The target was an SRPBCC family protein from Corallococcus.

Target sequence: MNDERHPMFEAYASQLIQAPVDVVWDRVGGFDSLPRWHPGILSSERVAHPGPGAGPLRRLTTRDGAVFLEARLEHDAHARSYVYTMLEGPLPVRDYQAKLRVTPVTATGQTFVEWSAKFTPKPGHADEAEALARRIRDELLAPGLTGLAHTFLPPSAKAPAPDRPWRR

Starting binder sequence: MSKAKKWFKKNRKKVFAVIWYLFGLKKPNAKEQLKDFFSDEIEEDPEFAEKFNKLIELLDEDASDEEIDKFLDSL

In silico complex, binder last:
Amino acid sequence: MNDERHPMFEAYASQLIQAPVDVVWDRVGGFDSLPRWHPGILSSERVAHPGPGAGPLRRLTTRDGAVFLEARLEHDAHARSYVYTMLEGPLPVRDYQAKLRVTPVTATGQTFVEWSAKFTPKPGHADEAEALARRIRDELLAPGLTGLAHTFLPPSAKAPAPDRPWRR
Amino acid sequence: MSKAKKWFKKNRKKVFAVIWYLFGLKKPNAKEQLKDFFSDEIEEDPEFAEKFNKLIELLDEDASDEEIDKFLDSL
Repeated sequence: MNDERHPMFEAYASQLIQAPVDVVWDRVGGFDSLPRWHPGILSSERVAHPGPGAGPLRRLTTRDGAVFLEARLEHDAHARSYVYTMLEGPLPVRDYQAKLRVTPVTATGQTFVEWSAKFTPKPGHADEAEALARRIRDELLAPGLTGLAHTFLPPSAKAPAPDRPWRR
Repeated sequence: MSKAKKWFKKNRKKVFAVIWYLFGLKKPNAKEQLKDFFSDEIEEDPEFAEKFNKLIELLDEDASDEEIDKFLDSL
């Protein structure tokens, strides 16, 4: 056996956000924040702790009807990151761990956001694992970060072009 | 210390969350699902396999969170 527990696959996405890091962290750092910025997430609800020692739990419902139950494992406001796992969901994985992190781009005052997920496929799904990683990136992580960036665009960049009055 | 023990120590919070999801919520086939979660460690490390059986006994006996946490510390 190698040094890792199992073969691990990774989905990764990043984005530049036109806002200062603490403003971005304030938007994304709350475990219940996803519906406010991720266009594919319809709702996120706090799940009552099943007992002592369980971390904060969220139940996500996507706009296409999928349900995820996720537990936060780490939250570091100084590093502006959090780590979580998926306890229940429609992905064929045995072990899933994801991290969201924001860092300042000091030269421009922008924020660099990274979102990654590592996982081990369920037995019988190993030959699909690379495609699954691309699907997670392209259907969950990247669209979320694109939507996040869009919420920080200046109002004039998002506004419809104003009507031009007739010369007359 | 085996690679499984090192991984387990580093990943304590995730393991505890999985246990609470399966046994705290009384999920169907909780024991088999936990065995699947640790299938590689059980297969490659006989000492872990023995301790995994003890963990299942603790969970069957409704051991407290403190007892489970102490057991996880002993791995």

All structures and effects on binding described here were computed predictions, and none was measured.

## Mutant 1: Ala17Pro/Glu41Leu

Ala17Pro/Glu41Leu ranked far lower than the starting design, which was the initial reference. Binder Ala17, in helix 2, had only grazed target Ala71 and Leu87, while Glu41, in helix 3, had formed a salt bridge with target Arg5. The mutant could not be placed reliably on the target. Proline tends to disrupt a helix and leucine cannot pair with a charge, so either mutation could have been responsible.

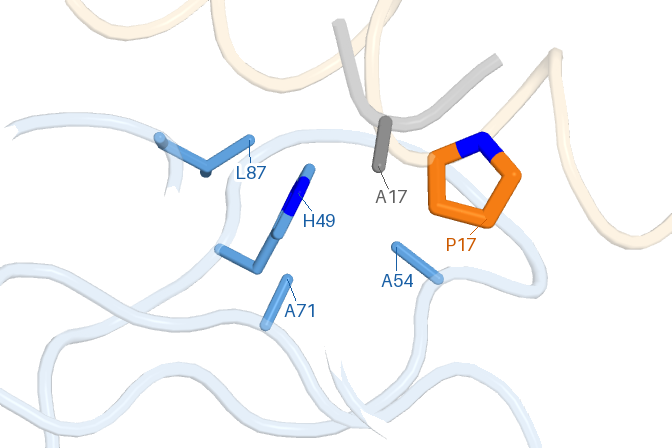
Ala17Pro near target Ala54, Ala71 and Leu87, with the old side chain in gray, the new one in orange and target residues in blue. In every panel, a dashed line is a polar contact in that particular model; the text goes by what most predictions agree on, which may be fewer bonds.

## Mutant 2: Asp36Ser

Predicted affinity decreased sharply with Asp36Ser. The backbone of binder Asp36, in helix 3, had hydrogen bonded to target Arg94, whereas serine made no lasting contact. The binder shifted: its Trp20 reached target Val47, but its Trp7, Lys13 and Lys14 lost contacts, and its Asp40 came close to the like charge of target Asp95. Serine has the same backbone, so the effect was probably indirect, perhaps through the lost negative charge or a less stable helix.

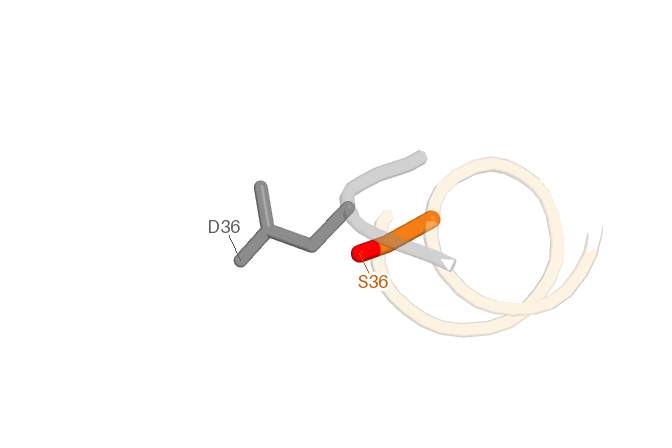
Asp36Ser, with no target residue close enough to be drawn.

## Mutant 3: Phe16Leu/Phe37Leu

The Phe16Leu/Phe37Leu mutant was greatly inferior by the score. Binder Phe16, in helix 2, had only brushed target Pro52. Phe37, in helix 3, had rested against target Arg5, Arg94 and Asp95, with a backbone hydrogen bond to Arg5. No dependable binding mode emerged for the mutant. Losing the broad ring at 37 was a plausible cause, although neither mutation was tested alone.

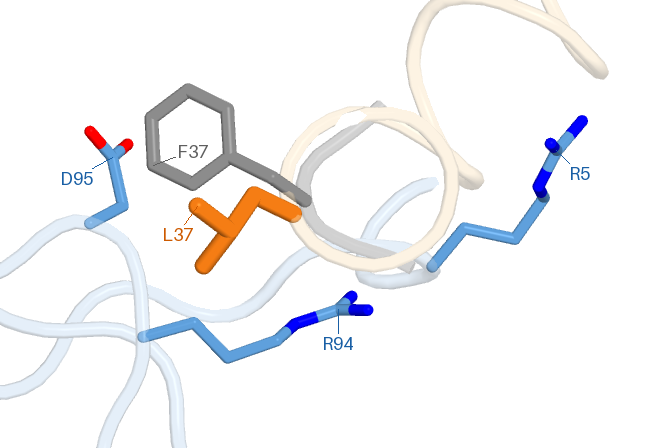
Phe37Leu with target Arg5, Arg94 and Asp95.

## Mutant 4: Lys3Arg/Tyr21Ile

With Lys3Arg/Tyr21Ile, predicted affinity was much lower. Binder Lys3, in helix 1, had made no regular contact with the target. Tyr21, in helix 2, had lain against target strand residues Leu69, Leu87 and Glu88 and hydrogen bonded to Glu88. Isoleucine offers neither a flat ring nor a polar tip, making it the likelier reason that the mutant's placement was uncertain.

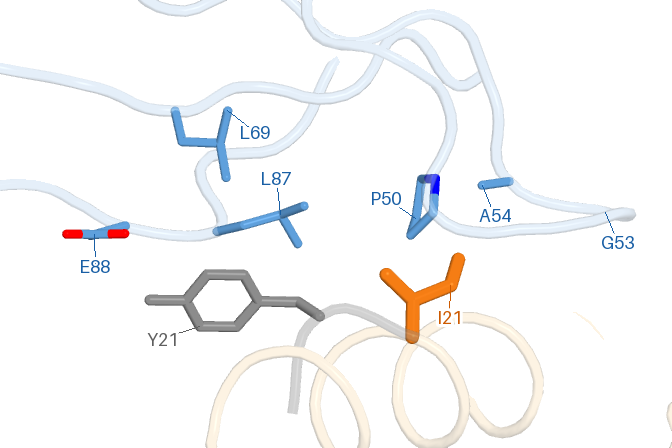
Tyr21Ile overlaid on the reference pose, near target Leu69, Leu87 and Glu88.

## Mutant 5: Lys14Val/Tyr21Leu

Lys14Val/Tyr21Leu also ranked far below the reference. Binder Lys14, in helix 2, had stretched across target Leu73 and Thr85, making a salt bridge with Asp95 and a hydrogen bond to Gln97. Neither valine at 14 nor leucine at 21 can form side-chain hydrogen bonds, so two polar anchors were removed together. The prediction gave no trustworthy complex, and their separate costs remained unknown.

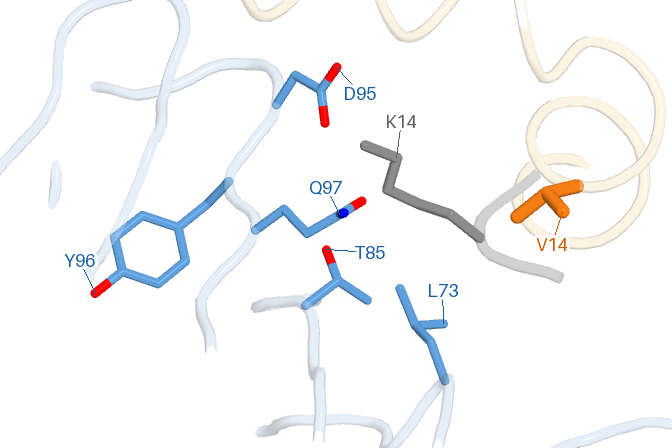
Lys14Val overlaid on the reference pose, near target Leu73, Thr85, Asp95 and Gln97.

## Mutant 6: Glu41Lys/Glu44Lys

Glu41Lys/Glu44Lys lowered the predicted affinity. In binder helix 3, Lys41 gave up the salt bridge to target Arg5 and only skimmed His6, while position 44, previously free of steady contacts, now leaned on His6. Binder Trp7, Lys27 and Asp36 also lost interactions. Two extra positive side chains probably suited the neighborhood of target Arg5 poorly.

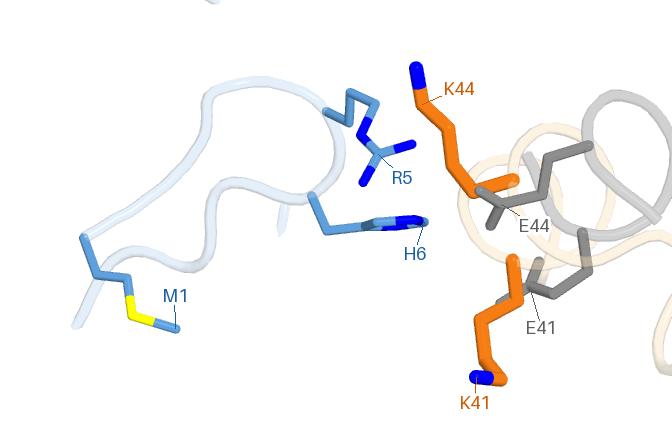
Glu41Lys and Glu44Lys with target Met1, Arg5 and His6.

## Mutant 7: Tyr21Leu/Asp65Pro

A large decrease in predicted affinity followed Tyr21Leu/Asp65Pro. Leucine again removed the binder's means of hydrogen bonding to target Glu88 from position 21, and proline replaced a helix 5 residue that had touched target Pro52. No convincing pose was found. All three mutants with an aliphatic residue at 21 had now fared this way, which implicated the tyrosine, though each carried a second mutation.

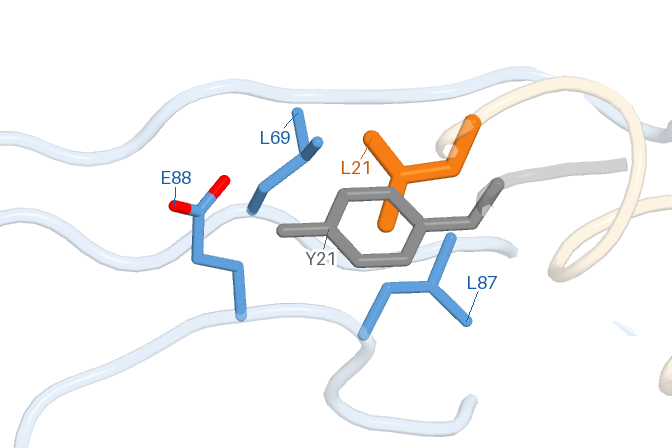
Tyr21Leu with target Leu69, Leu87 and Glu88.

## Mutant 8: Leu25Phe

By the score, Leu25Phe was far inferior to the reference. Binder Leu25, in helix 2, had no consistent target contact, yet phenylalanine left the complex without a well-defined arrangement. The contacts did not explain this. The larger ring may have crowded the interface or the binder's own core.

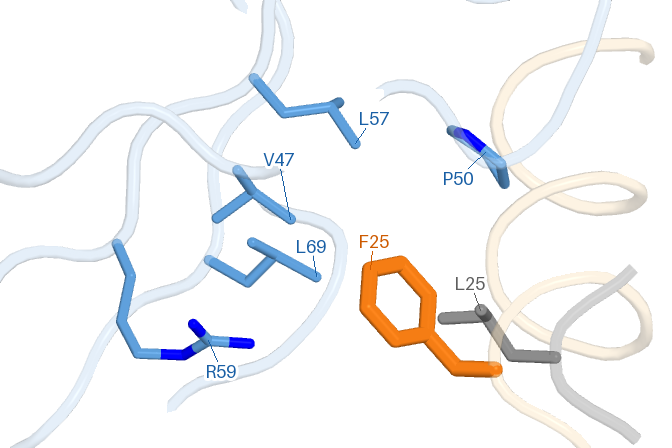
Leu25Phe overlaid on the reference pose, near target Val47, Pro50, Leu57, Arg59 and Leu69.

## Mutant 9: Glu41Val/Glu44Lys

Glu41Val/Glu44Lys ranked lower than the reference. Neither new residue held on to the target, and the salt bridge from binder position 41 to target Arg5 was gone. The binder moved, gaining a salt bridge from its Asp36 to target Arg94, but losing the packing of its Trp7 on target Arg5 and bringing its Asp40 near target Asp95. Leucine, lysine and valine at 41 had all appeared in lower-ranked double mutants, consistent with a preference for an acid there.

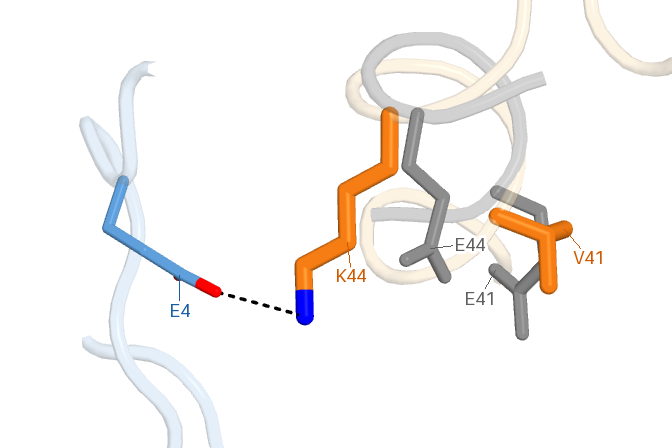
Glu41Val and Glu44Lys near target Glu4, with the old binder overlaid on the new pose.

## Mutant 10: Phe38Trp

Predicted affinity was lower for Phe38Trp. Binder Phe38, in helix 3, had made only glancing contact with target Arg5, and tryptophan added a hydrogen bond to target Asp95. However, binder Trp7 and Phe37 both lost their hold on Arg5, and binder Glu41 approached the like-charged Asp95. The new bond apparently did not repay the disturbance to its neighbors.

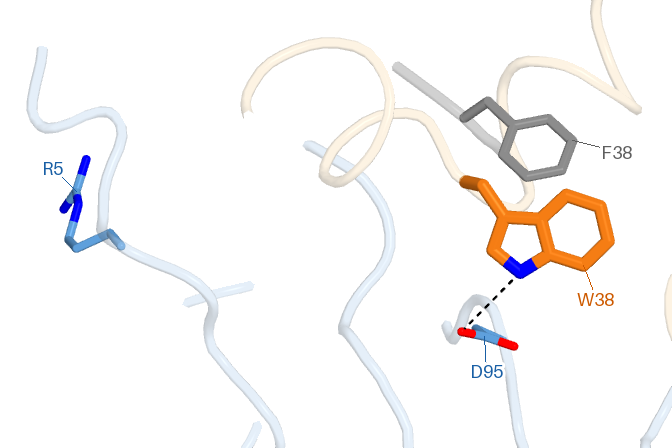
Phe38Trp with target Arg5 and Asp95.

## Mutant 11: Lys10Arg/Lys14His

Lys10Arg/Lys14His increased the predicted affinity and became the new reference. Binder Lys10, in helix 1, had not engaged the target steadily, but arginine formed salt bridges with target Asp3 and Glu4 and a hydrogen bond to the Asp3 backbone. His14 lost the lysine's salt bridge to target Asp95, yet packed against Leu73, Thr85, Asp95 and Gln97 and hydrogen bonded to both Thr85 and Gln97.

Binder Trp7 and Phe8 also gained contacts, while Lys13, Asp36 and Phe37 lost some. Arginine's broad charged group seemed suited to the acidic target loop, and histidine's polar ring to the partly polar strand surface, but the credit could not be divided between them.

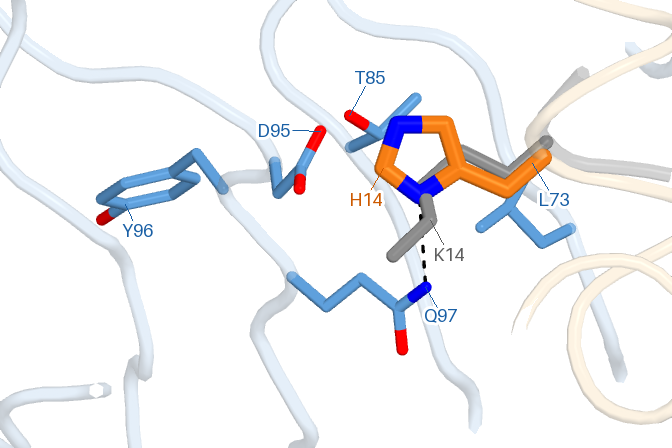
Lys14His with target Leu73, Thr85, Asp95 and Gln97.

## Mutant 12: Lys13Leu

Added to the new reference, Lys13Leu ranked far lower. Binder Lys13, in helix 2, had packed against target Leu73, a seemingly good partner for leucine, yet the mutant had no reliable docking position. That contact alone did not account for the result. The lysine's reach, or its charge in the vicinity of target Glu74, may have mattered.

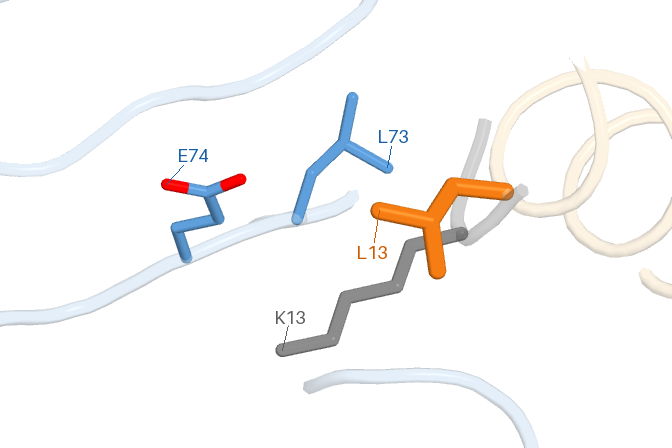
Lys13Leu overlaid on the reference pose, near target Leu73 and Glu74.

## Mutant 13: Tyr21His

Tyr21His left the predicted affinity essentially unchanged and was not kept. The smaller ring no longer reached target Leu69, but it preserved the packing on Leu87 and Glu88 and the hydrogen bond to Glu88. Compared with isoleucine and leucine, this suggested that a ring with a hydrogen bond donor supplied most of what binder position 21 needed.

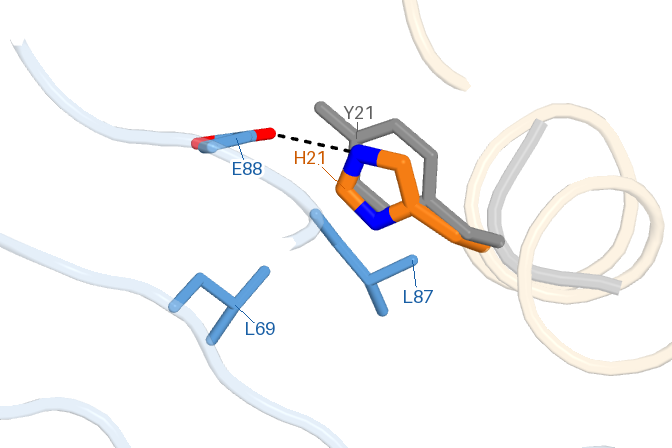
Tyr21His with target Leu69, Leu87 and Glu88.

## Mutant 14: Phe16Lys

Phe16Lys was superior by the score and took over as the reference. Binder Phe16 had rested on target Gly53, which lysine hardly touched. Instead, binder Trp20 gained packing against target Pro52 and Gly53, although binder Arg10 lost its salt bridge to target Glu4. The benefit was probably indirect, with a flexible side chain letting the tryptophan settle against this proline- and glycine-rich loop.

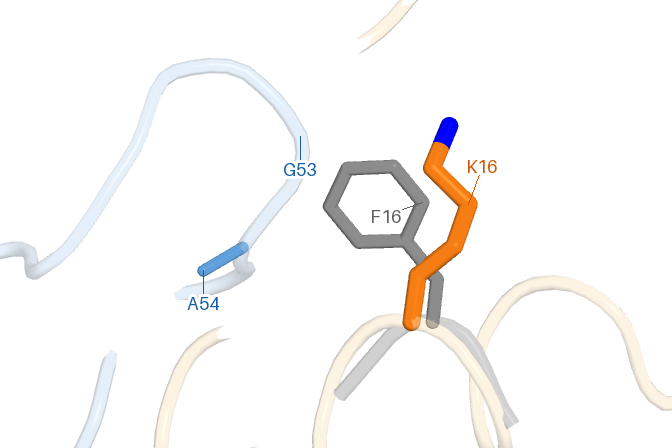
Phe16Lys with target Gly53 and Ala54.

## Mutant 15: Phe8Trp/Phe37Asp

Predicted affinity fell steeply with Phe8Trp/Phe37Asp. Binder Phe8, in helix 1, had packed on target Arg5, and tryptophan lost that contact. Binder Asp37 kept the backbone hydrogen bond to Arg5 and added a salt bridge to it, but also sat near target Asp95. Repulsion there, the loss of the ring at 37 or a poor fit at 8 could each have outweighed the new charge pair.

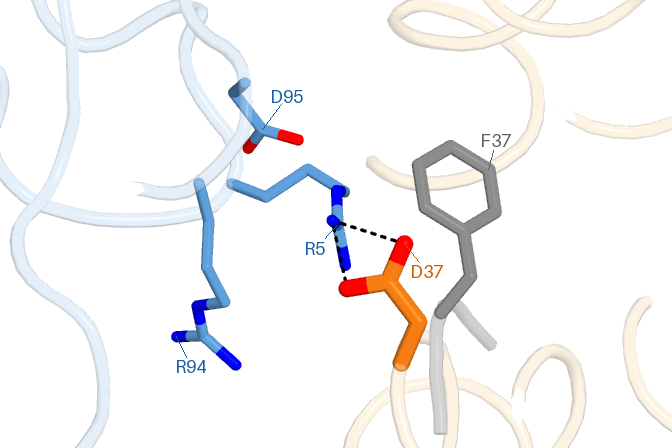
Phe37Asp with target Arg5, Arg94 and Asp95.

## Mutant 16: Tyr21His with Lys16 present

Tried again on the Lys16 reference, Tyr21His ranked lower and was dropped. As before, histidine kept its contacts with target Leu87 and Glu88 and lost Leu69. This time binder Trp20 also came away from target Gly53, undoing part of the packing gained with Phe16Lys. That may explain why a previously neutral mutation carried a cost here.

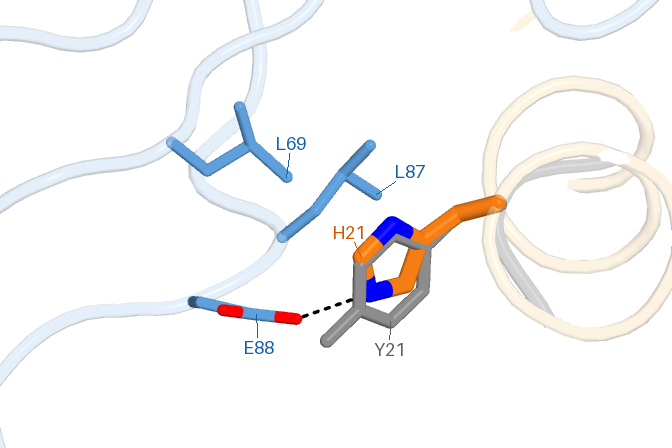
Tyr21His with target Leu69, Leu87 and Glu88.

## What the predictions favored

The best design was mutant 14, carrying Lys10Arg/Lys14His/Phe16Lys, and it ranked far higher than the start, with a confidently predicted interface.

Final binder sequence: MSKAKKWFKRNRKHVKAVIWYLFGLKKPNAKEQLKDFFSDEIEEDPEFAEKFNKLIELLDEDASDEEIDKFLDSL

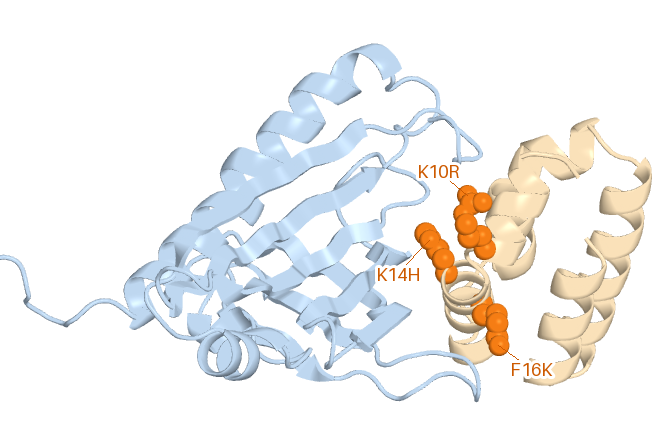
The whole final complex, with the target in pale blue, the binder in pale orange and the side chains that differ from the start as orange spheres.

On the target's strands, the predictions favored binder rings that could both pack and hydrogen bond: His14 at target Thr85 and Gln97, and Tyr21 across target Leu69, Leu87 and Glu88. Binder Lys13 on target Leu73 and a salt bridge from binder Lys27 to target Glu88 flanked them. The target loop from Pro50 to Ala54 was covered by the large ring of binder Trp20, with leucine preferred at binder position 25 and lysine preferred over phenylalanine at 16.

At the target's N-terminal loop, the favored arrangement put binder Arg10 against Asp3 and surrounded Arg5 with binder Trp7, Phe8, Phe37 and the acidic Glu41. The predictions disfavored bulkier rings at binder positions 25 and 38, serine at 36 and leucine at 13. Less certainly, because the evidence came from double mutants, they also argued against aliphatic residues at 14 and 21, proline within helices, and replacing Phe8, Phe37 or Glu41. A new hydrogen bond or salt bridge was no guarantee of higher predicted affinity when it came with lost packing on target Arg5 or an acid beside target Asp95.